The site on this Flavisolibacter response regulator receiver domain-containing protein poses a problem of mixed chemistry. Aliphatic side chains lie among aspartates, lysines and threonines, so a binder has to cover greasy surface without stranding polar groups away from water.

The target sequence is: MAKILVIDDDPDIRTVLNILLKKQGHLVDTASREEEVFEKITEFQPAIILLDVLLSGADGRMICQQVKANKETSHISVIMFSAHPGAAGKIDSYGADDFISKPVNTDSLISKIQNQLKLSN

The starting design, a 91-residue helical minibinder, is: MDVFDLIIRILLLLIFMRRRSPGSGGVGRLIRILKAVLEDVDNSEKVRRMIAEFYGIIIRFMQENNDDDDDEDYRRVSRKLTELEDAVKKA

The predicted pose of the binder on its target:
Amino acid sequence: MAKILVIDDDPDIRTVLNILLKKQGHLVDTASREEEVFEKITEFQPAIILLDVLLSGADGRMICQQVKANKETSHISVIMFSAHPGAAGKIDSYGADDFISKPVNTDSLISKIQNQLKLSN
Amino acid sequence: MDVFDLIIRILLLLIFMRRRSPGSGGVGRLIRILKAVLEDVDNSEKVRRMIAEFYGIIIRFMQENNDDDDDEDYRRVSRKLTELEDAVKKA
Repeated sequence: MAKILVIDDDPDIRTVLNILLKKQGHLVDTASREEEVFEKITEFQPAIILLDVLLSGADGRMICQQVKANKETSHISVIMFSAHPGAAGKIDSYGADDFISKPVNTDSLISKIQNQLKLSN
Repeated sequence: MDVFDLIIRILLLLIFMRRRSPGSGGVGRLIRILKAVLEDVDNSEKVRRMIAEFYGIIIRFMQENNDDDDDEDYRRVSRKLTELEDAVKKA
């Protein structure tokens, strides 16, 4: 069980991932915009952030970089997801801990979350 | 695979398809229907049959909205939907 923050501007993705991850036994909160991200991190204290590369008005890779650059948040595991296969090649340079291609495969997502939880212990 | 897991997997595929063809009302309607079913689902044969009825619509929509025959993402989604349909029929 972990606290997972889902950051995606698509309300249907937020709904589906919220339901899926809660059924897996996790605590889940969501954010739709860049402006909400650090407030939600402070309030919710997530262990894992699931972060879409493409957010309306923002680049999720820059948000990942900000999370990793801030010493109060750099410990949080960031898993990024995107429909663009080319984005995977540059995710490491922004500090992301892992990457998932869209369409999201539920088995892969669950496995990658479990892997990050084991690494942080 | 229970009905809940099946609906989640279908929804993730449909949401991906919608982003590639945002003006496509059919995919949006299917997403709204399946979300409503997901909020009130039990593991019943009635719900499984409802999902099977929608598979043909989903696959047909994907075929009609494929702008590139070589688009590997569409082929991946189509294979996954076919696999899920077969699993529902065998259960």

Structures and outcomes here all rest on computed predictions, with nothing measured. Each round is compared with the parent sequence, meaning the best design so far, and its changes carry forward only if it becomes the new parent.

Round 1 introduces p.Leu12Phe/p.Lys35Tyr, which is predicted to bind better than the parent sequence. On the binder's first helix, Leu12 touches target Val16 and Val104; the larger Phe12 also reaches target Leu17 and Leu20. On the second helix, Tyr35 trades the lysine's salt bridge to target Asp12 for a hydrogen bond and lies against target Val16 as well as Thr15. Broader nonpolar burial plausibly outweighs the losses, which include binder Arg19's salt bridge to target Asp52. Both changes carry forward.

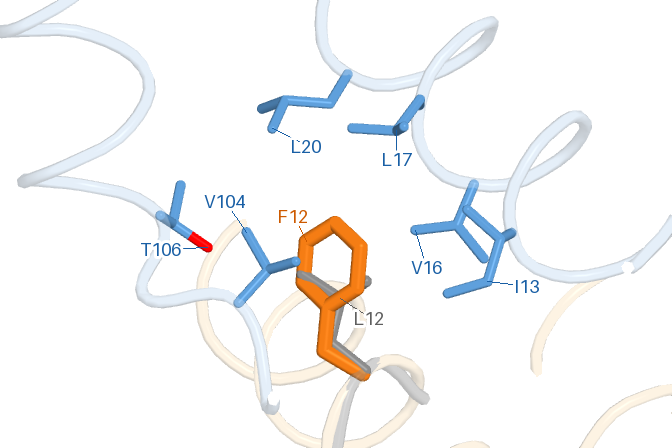
The p.Leu12Phe change, old side chain gray and new orange, with target Ile13, Val16, Leu17, Leu20, Val104 and Thr106 in blue. Only one of the repeated predictions is pictured each time, with dashes for its possible hydrogen bonds; the text follows the consensus of the predictions, so the two can differ.

Under p.Phe16Leu/p.Tyr35Leu, in round 2, predicted affinity goes down. Binder Phe16 rests on target loop residues Lys102 and Pro103, whereas Leu16 finds no lasting partner. Binder Leu35 cannot hydrogen bond to target Asp12 and only grazes the surface tyrosine covers. Hydrophobicity alone seems insufficient to replace this pair of rings.

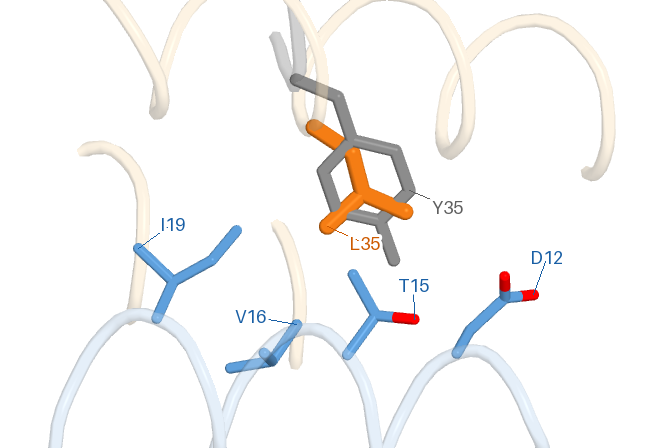
The p.Tyr35Leu change beside target Asp12, Thr15, Val16 and Ile19.

In round 3, modeled binding by the p.Arg18Ala/p.Ile31Tyr variant trails far behind the parent's. Alanine removes binder Arg18's salt bridges to target Asp10 and Asp12. Binder Tyr31 presses on target Asp12, which isoleucine only brushes, but binder Tyr35 loses its hydrogen bond there. The likely cost is leaving these carboxylates short of polar partners.

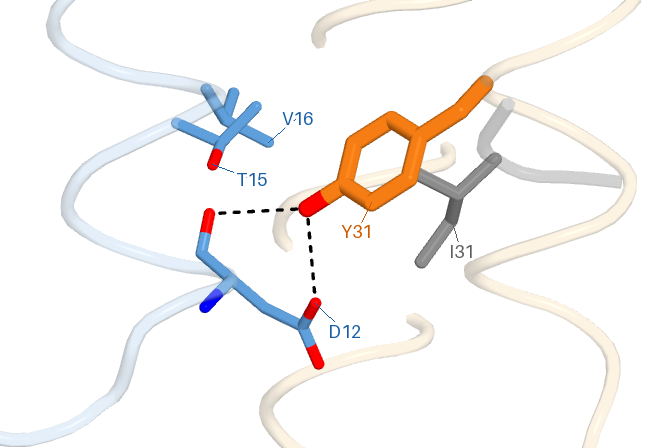
The p.Ile31Tyr change near target Asp12, Thr15 and Val16, with the old binder overlaid on the new pose.

When you put p.Arg9Lys/p.Leu11Ile/p.Phe12Gln/p.Leu38Pro into the binder in round 4, expected affinity falls sharply. The variant cannot be placed reliably on the target, so its contacts are unknown. Glutamine is a polar substitute for binder Phe12 amid aliphatic neighbors, and proline could distort the helix where binder Leu38 meets target Ile19, but both explanations are conjecture.

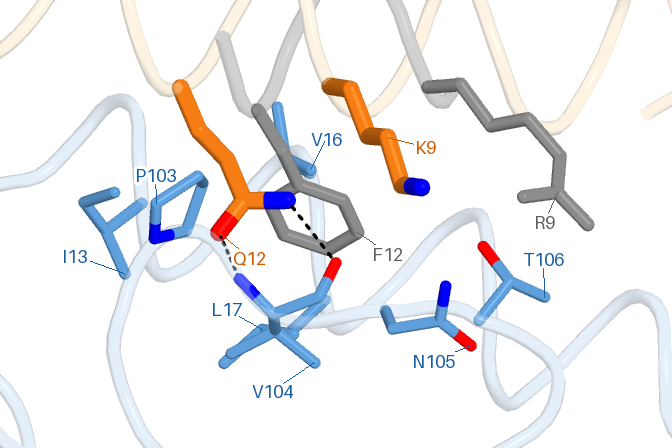
The p.Phe12Gln/p.Arg9Lys changes, with target residues including Val16, Leu17, Val104 and Thr106.

When p.Tyr35Val/p.Leu38Pro is modeled in round 5, the complex is greatly destabilized. Binder Val35 loses the hydrogen bond to target Asp12 and merely skims target Ile19, which binder Pro38 no longer holds. Binder Val27, Ile31 and Leu34 pick up contacts instead. This suggests a shifted second helix, perhaps because proline lacks the amide hydrogen that helical bonding needs.

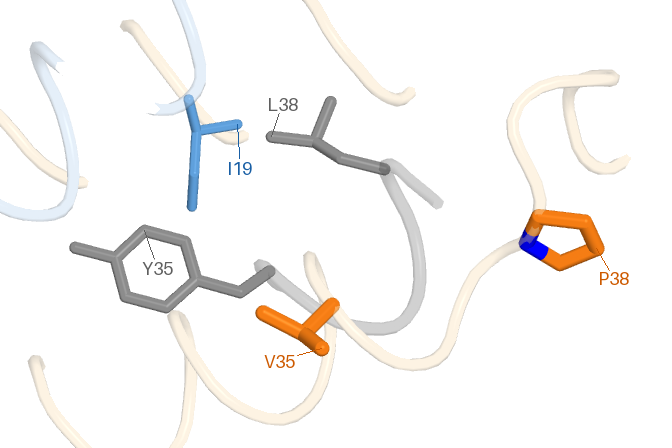
The p.Tyr35Val/p.Leu38Pro changes near target Ile19, with the old binder overlaid on the new pose.

Versus the parent sequence, round 6's p.Phe16Ser/p.Asp71Glu is predicted to bind about equally well. Binder Ser16 keeps target Pro103 but releases Lys102, and binder loop position 71 has no lasting contact either way. Meanwhile binder Phe12 gains target Ile13, and binder Arg19 pairs with target Asp10, possibly compensating. The ring at position 16 thus looks dispensable, although the parent stays unchanged.

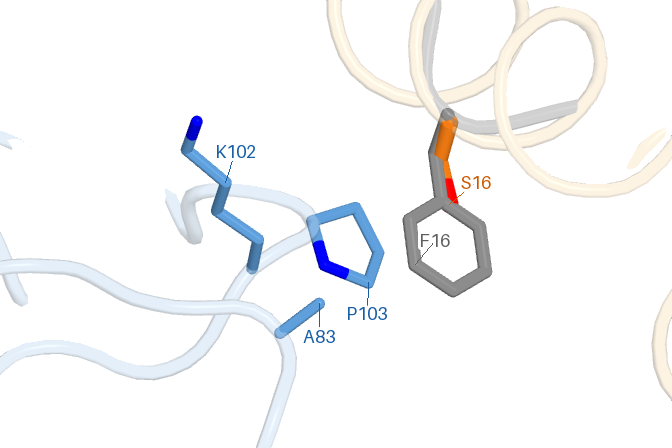
The p.Phe16Ser change beside target Ala83, Lys102 and Pro103.

Under p.Ile31Tyr/p.Tyr35Asp, in round 7, computed affinity drops. Binder Tyr31 takes over Tyr35's role, hydrogen bonding to target Asp12 and covering Thr15 and Val16, while binder Asp35 has no steady partner. Target Ile19 passes from binder Leu38 to Leu34. Moving the tyrosine one turn apparently alters the fit, and an added carboxylate may be unwelcome near this acidic patch.

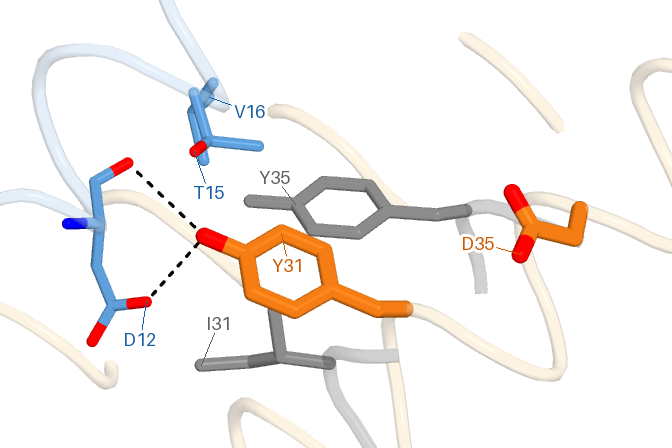
The p.Ile31Tyr/p.Tyr35Asp changes near target Asp12, Thr15 and Val16, with the old binder overlaid on the new pose.

In round 8, predicted binding by the p.Arg9Gln/p.Val37Ala variant surpasses the parent's. Binder Arg9 forms a salt bridge with target Asp107; Gln9 instead sits against target Thr106 and hydrogen bonds to it. A snug neutral amide may be worth more than an ion pair competing with water. Binder position 37 has no lasting target contact, though it could contribute indirectly. Both changes are kept.

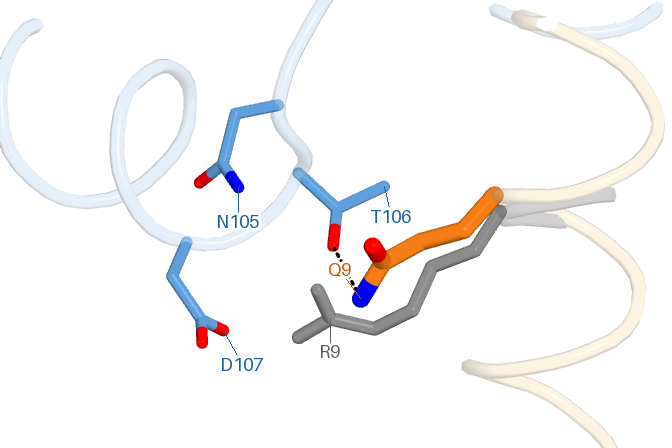
The p.Arg9Gln change beside target Asn105, Thr106 and Asp107.

When you put p.Leu11Val/p.Phe12Met into the binder in round 9, predicted affinity falls steeply. Binder Val11 still meets target Val16. Binder Met12 retains target Val16, Leu17 and Val104 but loses Ile13, Leu20 and Thr106. A flexible chain probably fills this space less well than a broad ring, though the shorter valine may share the blame.

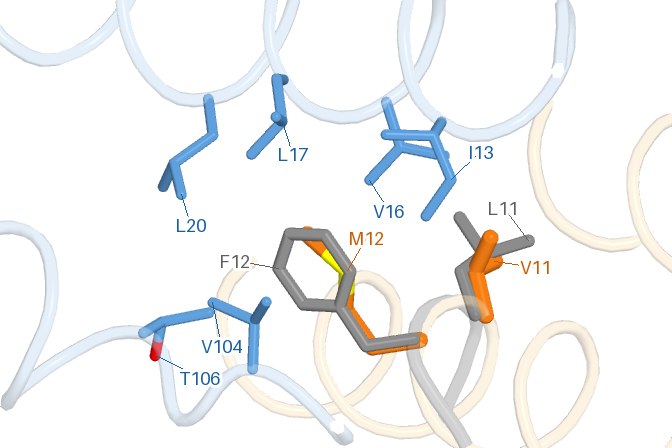
The p.Phe12Met/p.Leu11Val changes among target Ile13, Val16, Leu17, Leu20, Val104 and Thr106.

When p.Phe4Tyr/p.Tyr35Glu is modeled in round 10, the complex is destabilized. Binder Tyr4 keeps target Ile19 and Lys23 but loses Leu20, as does binder Phe12. Binder Glu35 replaces a hydrogen bond to target Asp12 with a nearby negative charge. Repulsion and looser packing could both contribute.

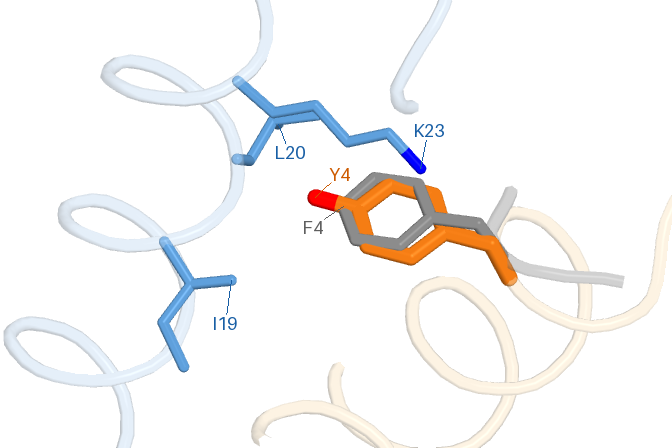
The p.Phe4Tyr change beside target Ile19, Leu20 and Lys23.

Versus the parent sequence, round 11's p.Asp5Met/p.Val41Tyr/p.Ser44Lys/p.Ala91Gln is expected to bind better. None of the original residues holds a steady target contact. Now Met5, on the binder's first helix, reaches target Leu20 and Ile110, and binder loop residue Tyr41 hydrogen bonds to target Lys23; the other two remain unengaged. Extending the nonpolar patch is a plausible benefit, but the changes are not tested separately. All four carry forward.

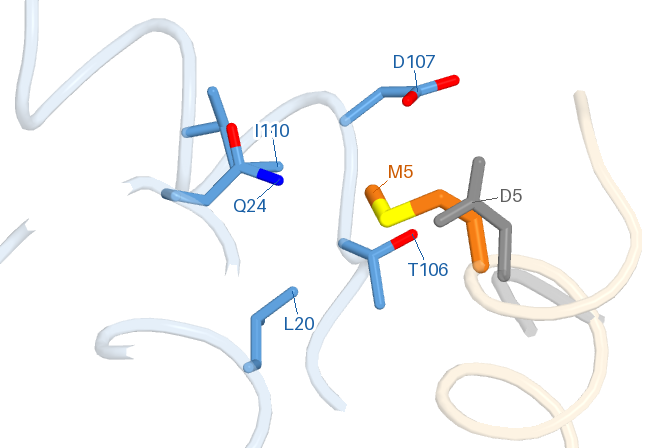
The p.Asp5Met change near target Leu20, Gln24, Thr106, Asp107 and Ile110.

Under p.Tyr35Phe/p.Leu38Phe, in round 12, predicted affinity declines. Binder Phe35 still covers target Thr15 and Val16 but lacks the hydroxyl that bonds to Asp12. Binder Phe38 touches target Ile19 as leucine does, and binder Met5 loses target Ile110. The result hints that the hydroxyl matters, although extra bulk at position 38 is another candidate.

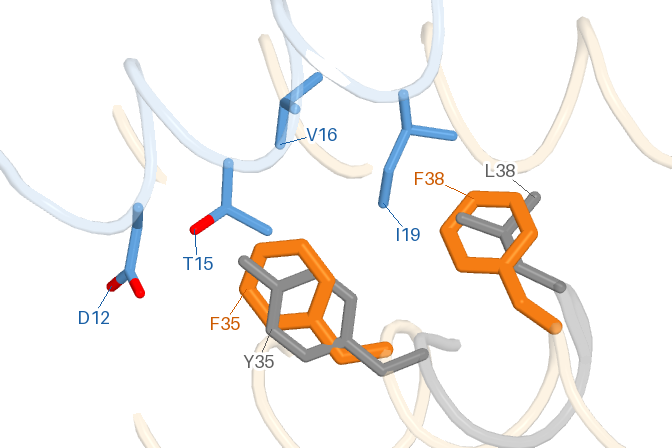
The p.Tyr35Phe/p.Leu38Phe changes beside target Asp12, Thr15, Val16 and Ile19.

In round 13, computed binding by the p.Leu11Trp/p.Leu13Ala/p.Ile15Lys/p.Phe16Tyr variant falls far short of the parent's. Binder Trp11 spreads from target Val16 onto Asp12 and Ile13, binder Ala13 nearly releases target Pro103, and binder Tyr16 keeps the old ring's contacts. Binder Lys15 gains salt bridges to target Asp10 and Asp12. However, binder Arg18, Ile8 and Phe12 lose target Asp10, Val16 and Leu20, respectively. Added bulk and charge may be displacing more valuable interactions.

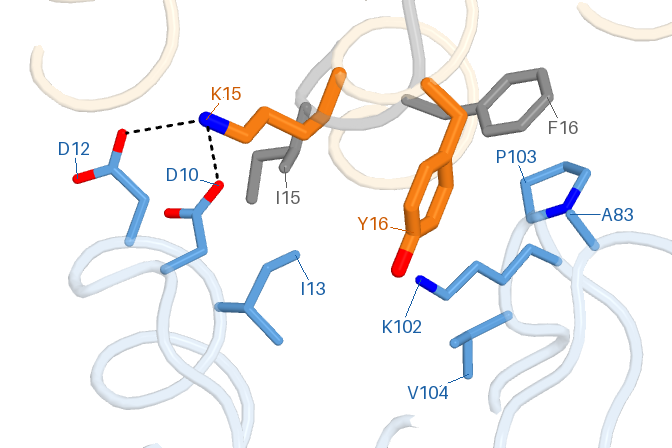
The p.Ile15Lys/p.Phe16Tyr changes, with target residues including Asp10, Asp12, Ile13, Lys102 and Pro103.

When you put p.Phe4Gln/p.Gln9Glu into the binder in round 14, expected affinity falls. Binder Gln4 hydrogen bonds to target Lys23 but abandons Ile19 and Leu20. Binder Glu9 still bonds to target Thr106 but loses the backbone of target Val104, perhaps because a carboxylate, unlike an amide, cannot donate a hydrogen bond. A salt bridge gained between binder Asp2 and target Lys23 apparently cannot compensate.

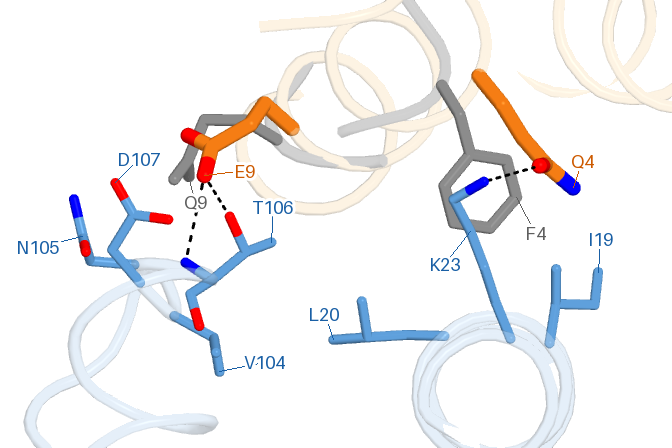
The p.Gln9Glu/p.Phe4Gln changes, with target residues including Ile19, Leu20, Lys23, Val104 and Thr106.

When p.Gln9Thr/p.Tyr35Asn is modeled in round 15, the complex is strongly destabilized. Binder Thr9 keeps a hydrogen bond to target Thr106 but loses glutamine's bonds to the target backbone at Val104 and Thr106. Binder Asn35 leaves target Asp12, Thr15 and Val16, only brushing Ile19. Both replacements seem too short to do their predecessors' jobs.

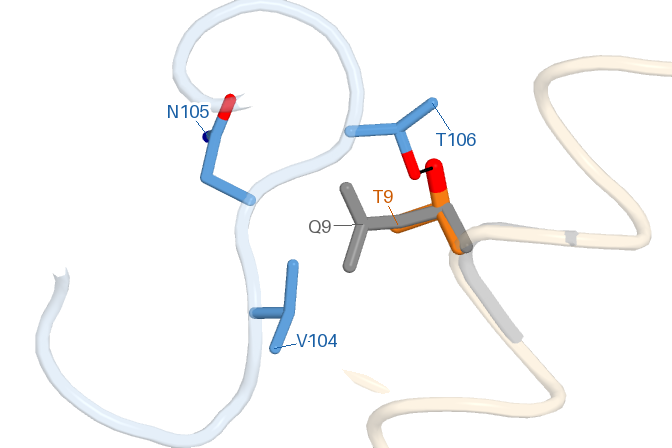
The p.Gln9Thr change beside target Val104, Asn105 and Thr106.

Versus the parent sequence, round 16's p.Ile58Phe/p.Asn66Pro is predicted to bind better. These positions, in the binder's third and fourth helices, have no lasting target contact before or after, and binder Tyr41 loses its hydrogen bond to target Lys23. The contacts do not explain the gain. Both changes are kept.

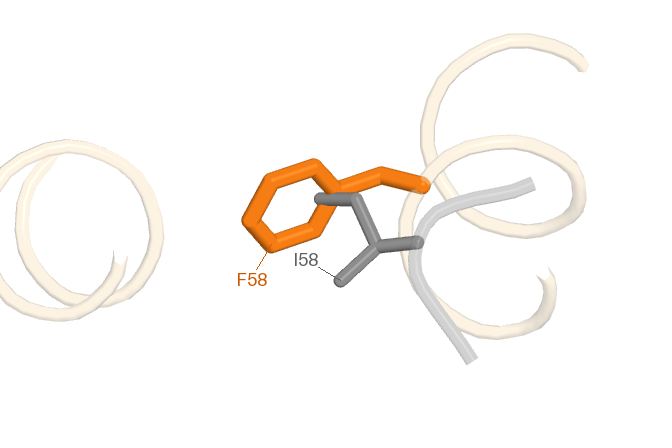
The p.Ile58Phe change, with no target residue near enough to draw.

Under p.Leu13Asn/p.Thr82Lys, in round 17, predicted affinity holds roughly steady. Binder Asn13 only grazes target Pro103, where leucine rests, but binder Arg76 gains contact with that proline and may offset the loss. Position 82, in the binder's fifth helix, stays unengaged. The parent is retained.

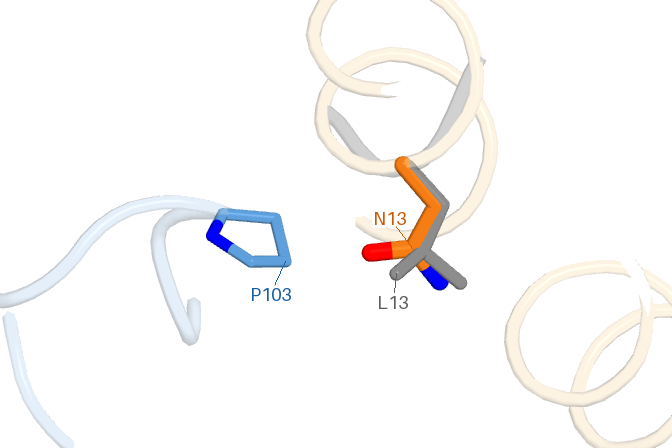
The p.Leu13Asn change beside target Pro103.

The best design overall comes from round 16 and includes the changes from rounds 1, 8 and 11. Its interface is modeled with confidence, and it is predicted to bind far better than the start.

Its sequence is: MDVFMLIIQILFLLIFMRRRSPGSGGVGRLIRILYAALEDYDNKEKVRRMIAEFYGIFIRFMQENPDDDDDEDYRRVSRKLTELEDAVKKQ

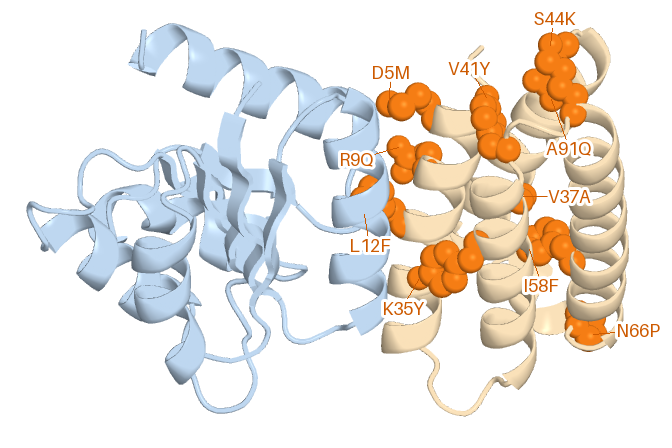
The final complex, target pale blue and binder pale orange, with side chains that differ from the start as orange spheres.

The predictions favor a binder whose first helix covers the target's aliphatic surface broadly. Binder Phe12 lies at the center, against target Val16, Leu17, Leu20 and Val104, supported by nonpolar side chains at binder positions 4, 5, 8, 11 and 15 and by Leu38 on the second helix. Around this core they favor polar groups with enough reach: binder Gln9 for the target backbone at Val104 and Thr106, binder Arg18 for target Asp10 and Asp12, and binder Tyr35, offering a hydroxyl to target Asp12 and a ring to Thr15 and Val16. Binder positions 13 and 16 appear more tolerant.

They disfavor replacing Tyr35, especially given the risk of putting an acid beside target Asp12, and likewise removing Arg18, giving up phenylalanine at binder position 4 or 12, placing proline at 38, or combining bulk at 11 with charge at 15. Because every round alters several residues, each of these preferences remains an inference.